# Side-chain substitutions in a minibinder against a Caldivirga DUF429 protein

The target was a DUF429 domain-containing protein from Caldivirga.

Target sequence: MSEPAEAVKLGGVDLSVKRVSGVAEVNDGVLVSRLVESDDEVINELNDASVVAIDAPLSGVGKYRDVDRLMLKMGLKVMPANWRWMIKLSERAIRIKGRLEELGIRVIETHPWSVLHWLNMDLTQLSSKLGVRKLVINGGKDAYDAAVCALVALAYVMGKVRRVTANDGELYLISVED

Starting minibinder: DEDEEDEEEFLRSFEKFDELADEIEKKGDEEVFEKLMELFREMFDAIKNTKDDDFSEIFEKYFKKIKKLIR

Structure prediction before any mutation:
């Protein structure tokens, strides 16, 4: 029996304006999340993933997006993409997205607070619903949020996402029916 | 109607934060600007940690803190 080198790996990233970030991966029903200190570490951790979800705007830098309006109308309070804090996060996220896409990785935008709020669940409940049997979260709220992002990437490959789409962006939530 | 009023209030809060940030940037004081960035990070963390979908109290707290940086 050979080593499982071909297992499907899903990733999640929670960025901040500072260099410290949460990075999570889901592989074979095990979710591990930790803190990293650079963009290079994010890429190195996730370079073999199939899908990565990022908690930051991936489109429309410096614009108040229609997709943000749609989220607000759903009661899901994403920060406006033209707010100064969000511009800085978005610029970093788009650079990371570009580097991941060069490696053939599908990158999607999500918002972990909204994912959990929409479902009225916490990380443990959502993980169980998606068939994750082990959680290892090392790094507080940033690692927690990265883990939720990784669950969005997992849901994406399972076909269990809810998309919020406008001309200027698309956010992914999770839909768990039955 | 009520949902539109809630959206307007939410967006207006960020306009106010940007106005305060502009005042701080015009002064050109790097130390004060760094303190502003820390307050935004703290506010963002508070928003992430709340279960409440009404952020008004968090915004009010950080408006007051940021105004102290100006004067």
């Amino acid at each position: 029996m050979s080593e499982p080198a071909e297992a499907v790996k899903l990733g999640g990233v929670d960025l901040s304006v500072k260099r410290v970030s949460g990075v999570a991966e889901v592989n074979d029903g095990v979710l591990v999340s930790r803190l990293v200190e650079s963009d290079d570490e994010v890429i190195n951790e996730l370079n073999d993933a199939s899908v990565v979800a990022i908690d930051a705007p991936l489109s429309g830098v410096g614009k108040y997006r229609d997709v943000d309006r749609l989220m607000l109308k759903m009661g899901l309070k994403v920060m406006p993409a033209n707010w100064r804090w969000m511009i800085k996060l978005s610029e970093r996220a788009i650079r990371i997205k570009g580097r991941l896409e060069e490696l053939g990785i599908r990158v999607i935008e999500t918002h972990p607070w909204s994912v959990l709020h929409w479902l009225n669940m916490d990380l443990t409940q959502l993980s169980s619903k998606l068939g994750v049997r082990k959680l290892v979260i090392n790094g507080g709220k940033d690692a927690y949020d990265a883990a939720v992002c990784a669950l969005v990437a997992l849901a994406y490959v399972m076909g269990k996402v809810r998309r919020v789409t406008a001309n200027d962006g698309e956010l992914y939530l999770i839909s768990v029916e039955d | 109607d009520e949902d539109e009023e809630d959206e307007e209030e939410f967006l207006r809060s960020f306009e106010k934060f940007d106005e305060l940030a502009d005042e701080i940037e015009k002064k050109g004081d790097e130390e004060v600007f760094e303190k502003l960035m820390e307050l935004f990070r703290e506010m963002f963390d508070a928003i992430k940690n709340t279960k409440d979908d009404d952020f008004s109290e968090i915004f009010e707290k950080y408006f007051k803190k940021i105004k102290k940086l100006i004067r």

All structures and binding changes described here came from computational prediction, and none was measured.

## M37E

M37, on the binder's second helix, only grazed target W85 and K88. The predicted effect of M37E on binding was strongly positive, and the mutant became the working design.

E37 packed against target W85, while binder K48 lost its salt bridge to target D142. An acid may have suited this lysine-bearing surface, but it formed no salt bridge, and the contacts did not explain so large a gain.

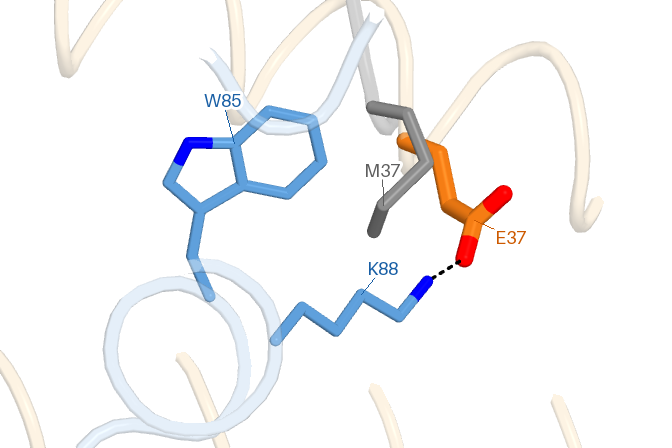
M37E beside target W85 and K88, with the old side chain gray, the new one orange and target residues blue. These views use one predicted model apiece and draw its polar contacts as dashes; only those that persist from model to model count as bonds in the text.

## A21I and F40V

Binder A21, on the first helix, had no steady target contact, while F40, on the second, lay against target W83 and W85. With A21I and F40V, predicted binding moved sharply upward, and both were carried forward.

I21 reached both tryptophans, and V40 stayed in touch with them. Binder L11 moved from target Y64 to N82 and W83. Adding bulk on one helix while trimming the other probably gave the indole rings a better-fitting hydrophobic surface, though neither substitution was tested alone.

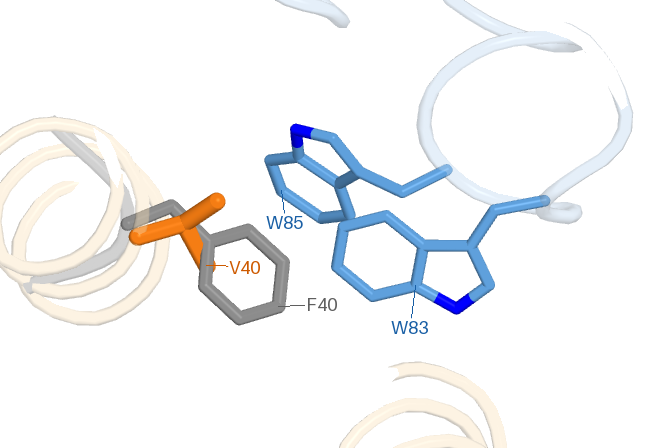
F40V with target W83 and W85, the old binder laid onto the new pose.

## F14K and F44T

Binder F14, on the first helix, touched target M79, P80 and W83, and binder F44, on the second, touched target M79, W83, W85 and M86. Once F14K and F44T were made, the binder was predicted to grip far more loosely than the working design, and the mutant was discarded.

K14 lay against target N82 and W83, and T44 scarcely reached target M79. Exchanging both rings for polar side chains probably left this hydrophobic patch poorly covered.

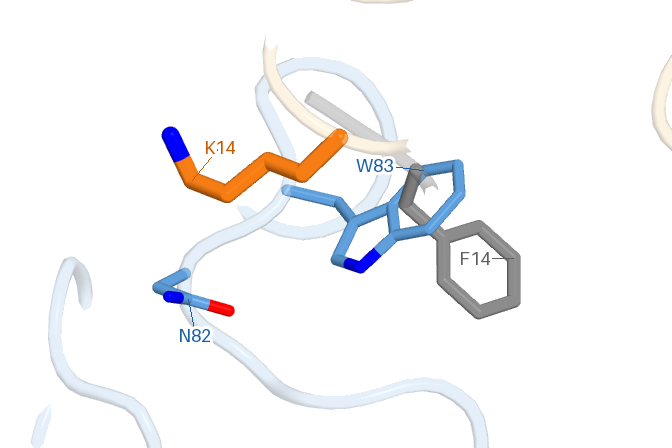
F14K with target N82 and W83, the old binder laid onto the new pose.

## L11F and E30A

Binder L11 rested on target N82 and W83, and binder E30, on the second helix, formed a salt bridge with target R19. The computed effect of L11F with E30A was negative, so neither was kept.

F11 settled among target Y64, D68, R69, L72 and P80, and nearby binder E7 ceded its salt bridge with target R69 to E8. A30 made no steady contact. The cost could have come from rearrangement around the larger ring, from the lost charge pair at position 30, or from both.

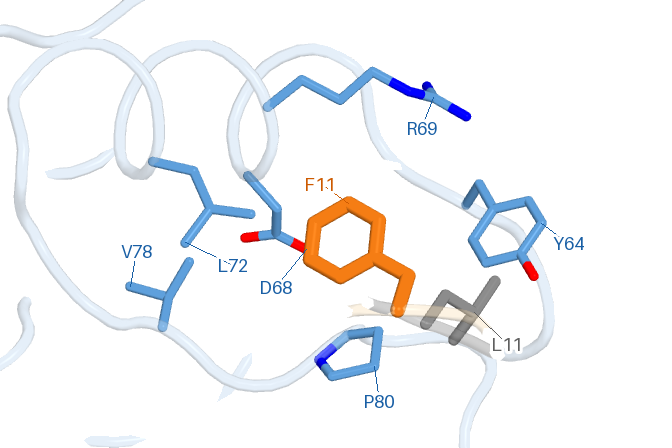
L11F with target Y64, D68, R69, L72, V78 and P80, the old binder laid onto the new pose.

## V40L and R41Y

On the second helix, V40 touched target W83 and W85, and R41 paired with target D142. V40L and R41Y sent predicted binding steeply downward, and the working design stood.

The binder shifted on the target. L40 still met both tryptophans, but Y41 only brushed target S16, K18 and R19. Removing the positive charge opposite D142 was a plausible cause, although the longer leucine may also have displaced the helix.

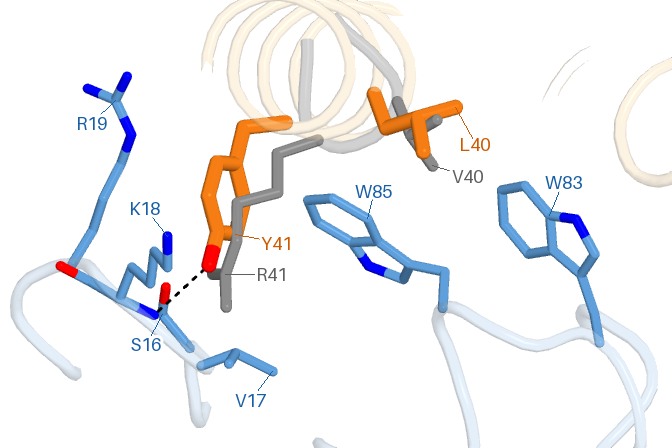
R41Y and V40L with target S16, V17, K18, R19, W83 and W85, the old binder laid onto the new pose.

## E7D, D22E and K48Y

On the first helix, E7 touched target Y64 and paired with R69, while D22 paired with target R84. K48, late in the second helix, lay against target M79 and W113 and made a backbone hydrogen bond with K77. With E7D, D22E and K48Y, the binder was expected to hold about as tightly as the working design, which was retained.

D7 moved to target L72, and E22 touched target R84 without a salt bridge. Y48 packed among target K77, M79, H111 and W113 and hydrogen-bonded to H111. Gains and losses may have cancelled, or each change may have mattered little.

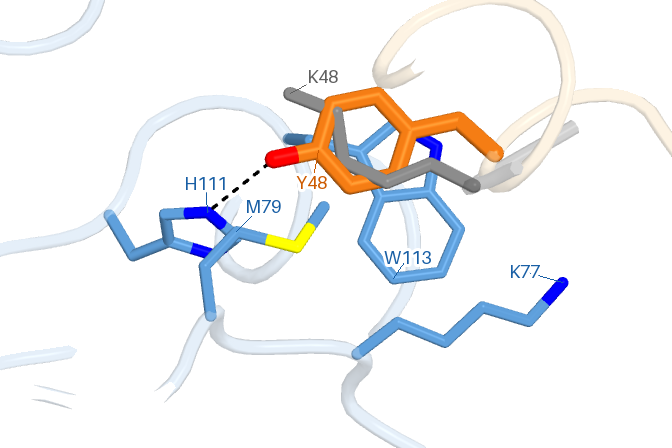
K48Y with target K77, M79, H111 and W113.

## E7W and V40W

Binder E7 contacted target Y64 and R69, and binder V40 sat against target W83 and W85. The modelled effect of E7W with V40W was strongly negative, and both were dropped.

The mutant could not be placed reliably on the target, so its contacts were unknown. Crowding at position 40 was a reasonable guess, but it could not be separated from the change at position 7.

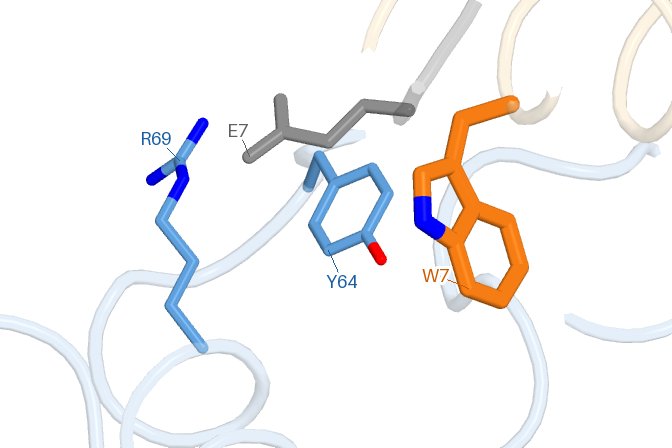
E7W with target Y64 and R69, the mutant laid onto the earlier design's pose.

## E25D, R41K and K48Y

Binder E25, on the first helix, paired with target K88, and binder R41 with target D142. Binder K48 contacted target K77, M79 and W113. With E25D, R41K and K48Y, the direction of predicted binding was upward, and all three entered the working design.

D25 formed salt bridges with target K18 and K88. K41 preserved the pairing with D142 and added a hydrogen bond to target S16. Y48 again packed broadly and hydrogen-bonded to target H111, this time keeping the backbone bond to K77. The set probably helped by adding interactions while conserving the charges at positions 25 and 41. No member could be credited alone, particularly as K48Y had also appeared in a neutral mutant.

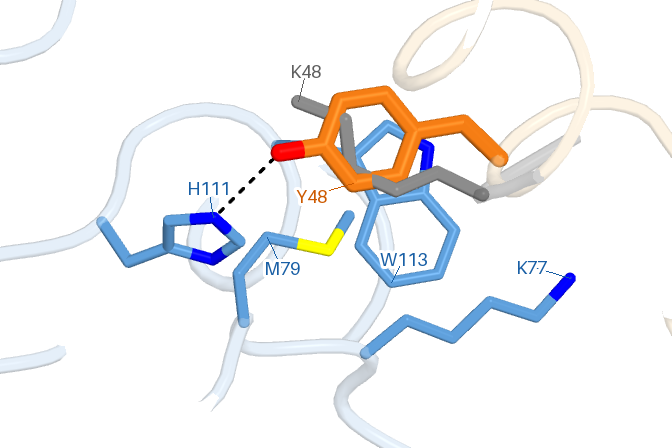
K48Y among target K77, M79, H111 and W113.

## I47L

Binder I47, on the second helix, touched target M79 and made a backbone hydrogen bond with target K77. After I47L, the predicted grip was looser than that of the working design, so isoleucine stayed.

L47 kept the same partners, but binder F10 lost contact with target L72 and P80. The local contacts did not explain the decline, although moving the side chain's branch point may have altered how the helices sat together.

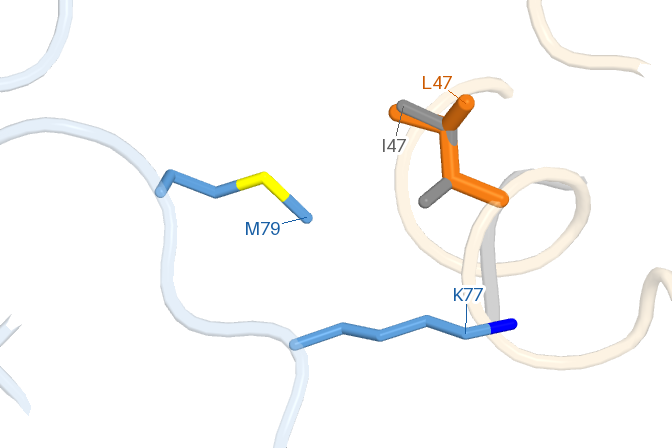
I47L with target K77 and M79.

## F14P

Binder F14 covered target M79, P80 and W83 and made a backbone hydrogen bond with W83. F14P had a negative effect on predicted binding and was not adopted.

P14 touched only W83, and binder E7 lost its hold on target Y64 and R69. As with lysine here, the missing ring probably cost packing on M79 and P80. Proline, which lacks a backbone amide hydrogen, may also have distorted the helix.

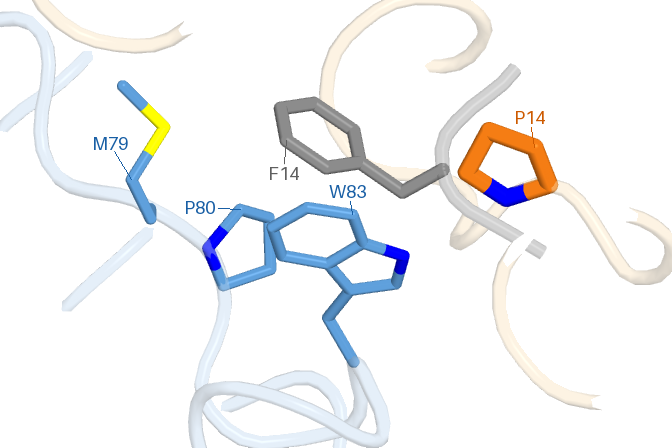
F14P with target M79, P80 and W83.

## E7D

Binder E7 lay against target Y64 and formed a salt bridge with target R69. E7D alone moved predicted binding in neither direction appreciably, and the working design was unchanged.

D7 touched target L72 instead, while binder E8 took over R69 and binder E4 paired with target K73. Neighbouring acids apparently compensated for the shorter side chain.

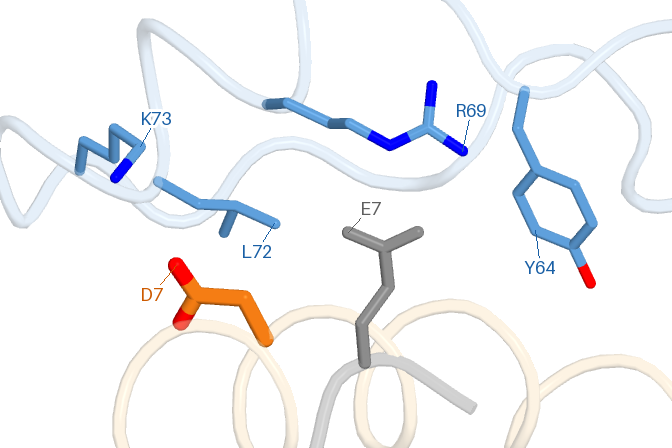
E7D with target Y64, R69, L72 and K73.

## D3W, L11Q and F17I

D3, in the binder's N-terminal loop, had no steady partner. On the first helix, L11 touched target Y64 and P80, and F17 touched target W83. Once D3W, L11Q and F17I were made, the binder was predicted to hold more loosely than the working design, and the mutant was set aside.

W3 reached target L72, and Q11 kept target Y64 and hydrogen-bonded to N82. I17 made no steady contact, and binder F14 and D18 lost their hydrogen bonds with target W83. Weaker engagement of that tryptophan may have outweighed the additions.

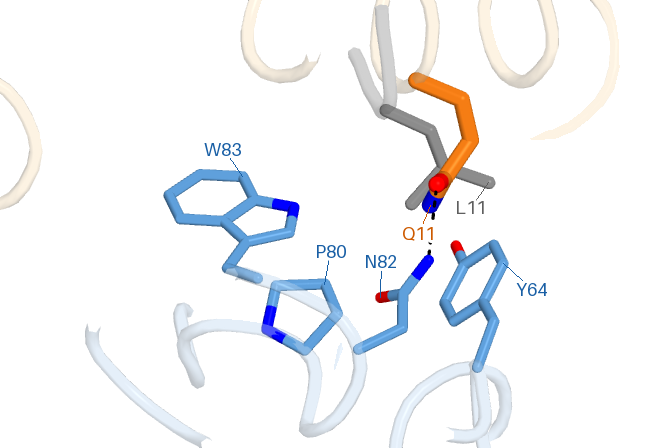
L11Q with target Y64, P80, N82 and W83.

## D25W

Binder D25 formed salt bridges with target K18 and K88. The predicted effect of D25W was negative, and aspartate was retained.

W25 lay against target V17, K18 and K88 but could not pair with their charges, and binder E37 lost its hydrogen bond to target S16. A site flanked by lysines seemed better served by an acid than by a large ring.

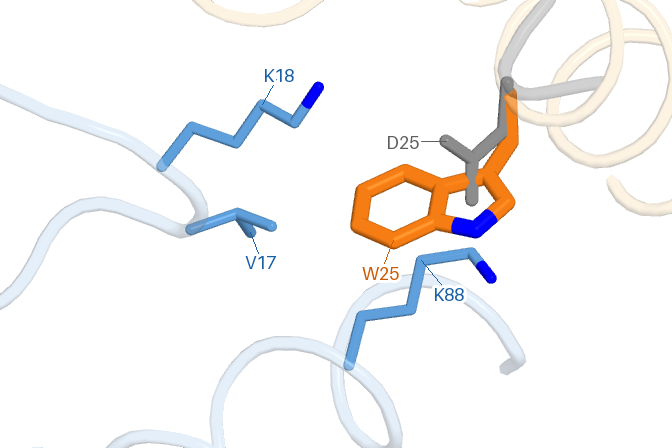
D25W with target V17, K18 and K88.

## D3W and F17I

Binder D3 made no lasting contact, and binder F17 rested on target W83. With D3W and F17I, computed binding went downward, and neither was kept.

W3 again touched target L72, and I17 again lost W83. The decline therefore did not require L11Q. Loss of the aromatic contact at position 17 was a likely cause, though a penalty from W3 could not be excluded.

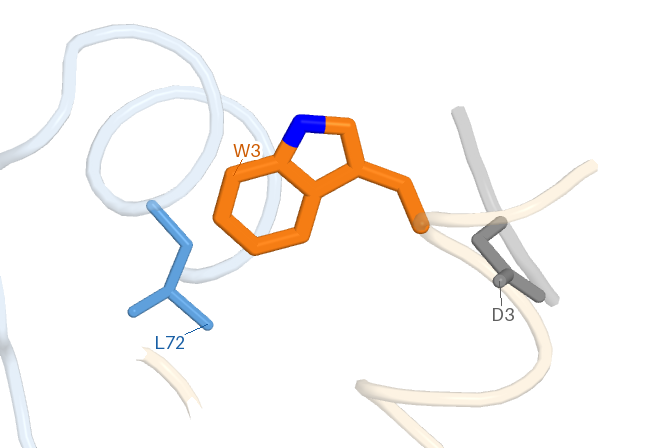
D3W with target L72.

## D18E and D22E

Binder D18 and D22, a turn apart on the first helix, both formed salt bridges with target R84. D18 also hydrogen-bonded to target W83 and the R84 backbone. With D18E and D22E, the expected grip was looser than that of the working design, so both aspartates stayed.

E18 touched W83 and R84 without those polar bonds, and E22 hardly reached target R84 or K88. Charge was unchanged, which suggested that the extra methylene groups put the carboxylates out of position.

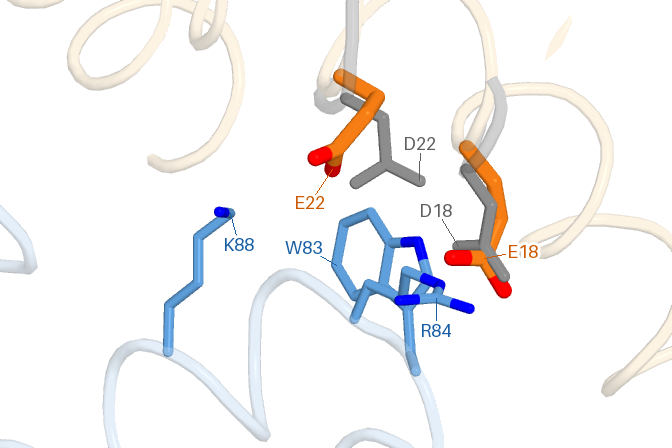
D18E and D22E with target W83, R84 and K88.

## The resulting design and what the target wanted

The best design carried A21I, E25D, M37E, F40V, R41K and K48Y. It was predicted to bind far better than the starting minibinder, with a confidently modelled interface.

Final sequence: DEDEEDEEEFLRSFEKFDELIDEIDKKGDEEVFEKLEELVKEMFDAIYNTKDDDFSEIFEKYFKKIKKLIR

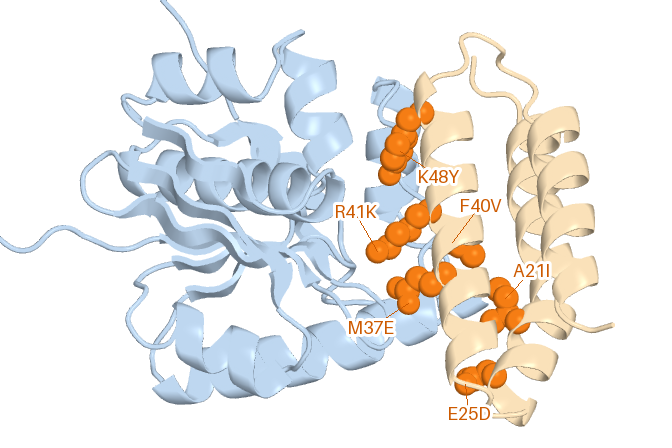
The final complex, with the target pale blue, the binder pale orange and side chains that differ from the start as orange spheres.

The predictions favored a hydrophobic face spread over both binder helices, covering target M79, P80, W83 and W85. It combined aromatic rings at binder positions 14, 17 and 44 with the β-branched I21, V40 and I47. Single substitutions supported F14 and I47, whereas evidence for the others came from combined changes.

Around this core, they favored polar side chains of matching charge and reach: binder aspartates at 18 and 22 for target R84, an aspartate at 25 between target K18 and K88, and a glutamate at 37 beside target S16, V17 and W85. The preferred combination also placed binder K41 opposite target D142 and binder Y48 against target H111 and W113. Binder position 7 accepted either acid.

The predictions disfavored mutants that removed the rings at 14, 17 or 44, replaced the charges at 25 or 41 with aromatics, or lengthened both aspartates facing R84. Mutants with more bulk at 11 or 40 also fared worse, though always alongside another substitution. Reaching additional target residues with a large side chain was not enough to improve predicted binding when established packing or charge pairs were given up.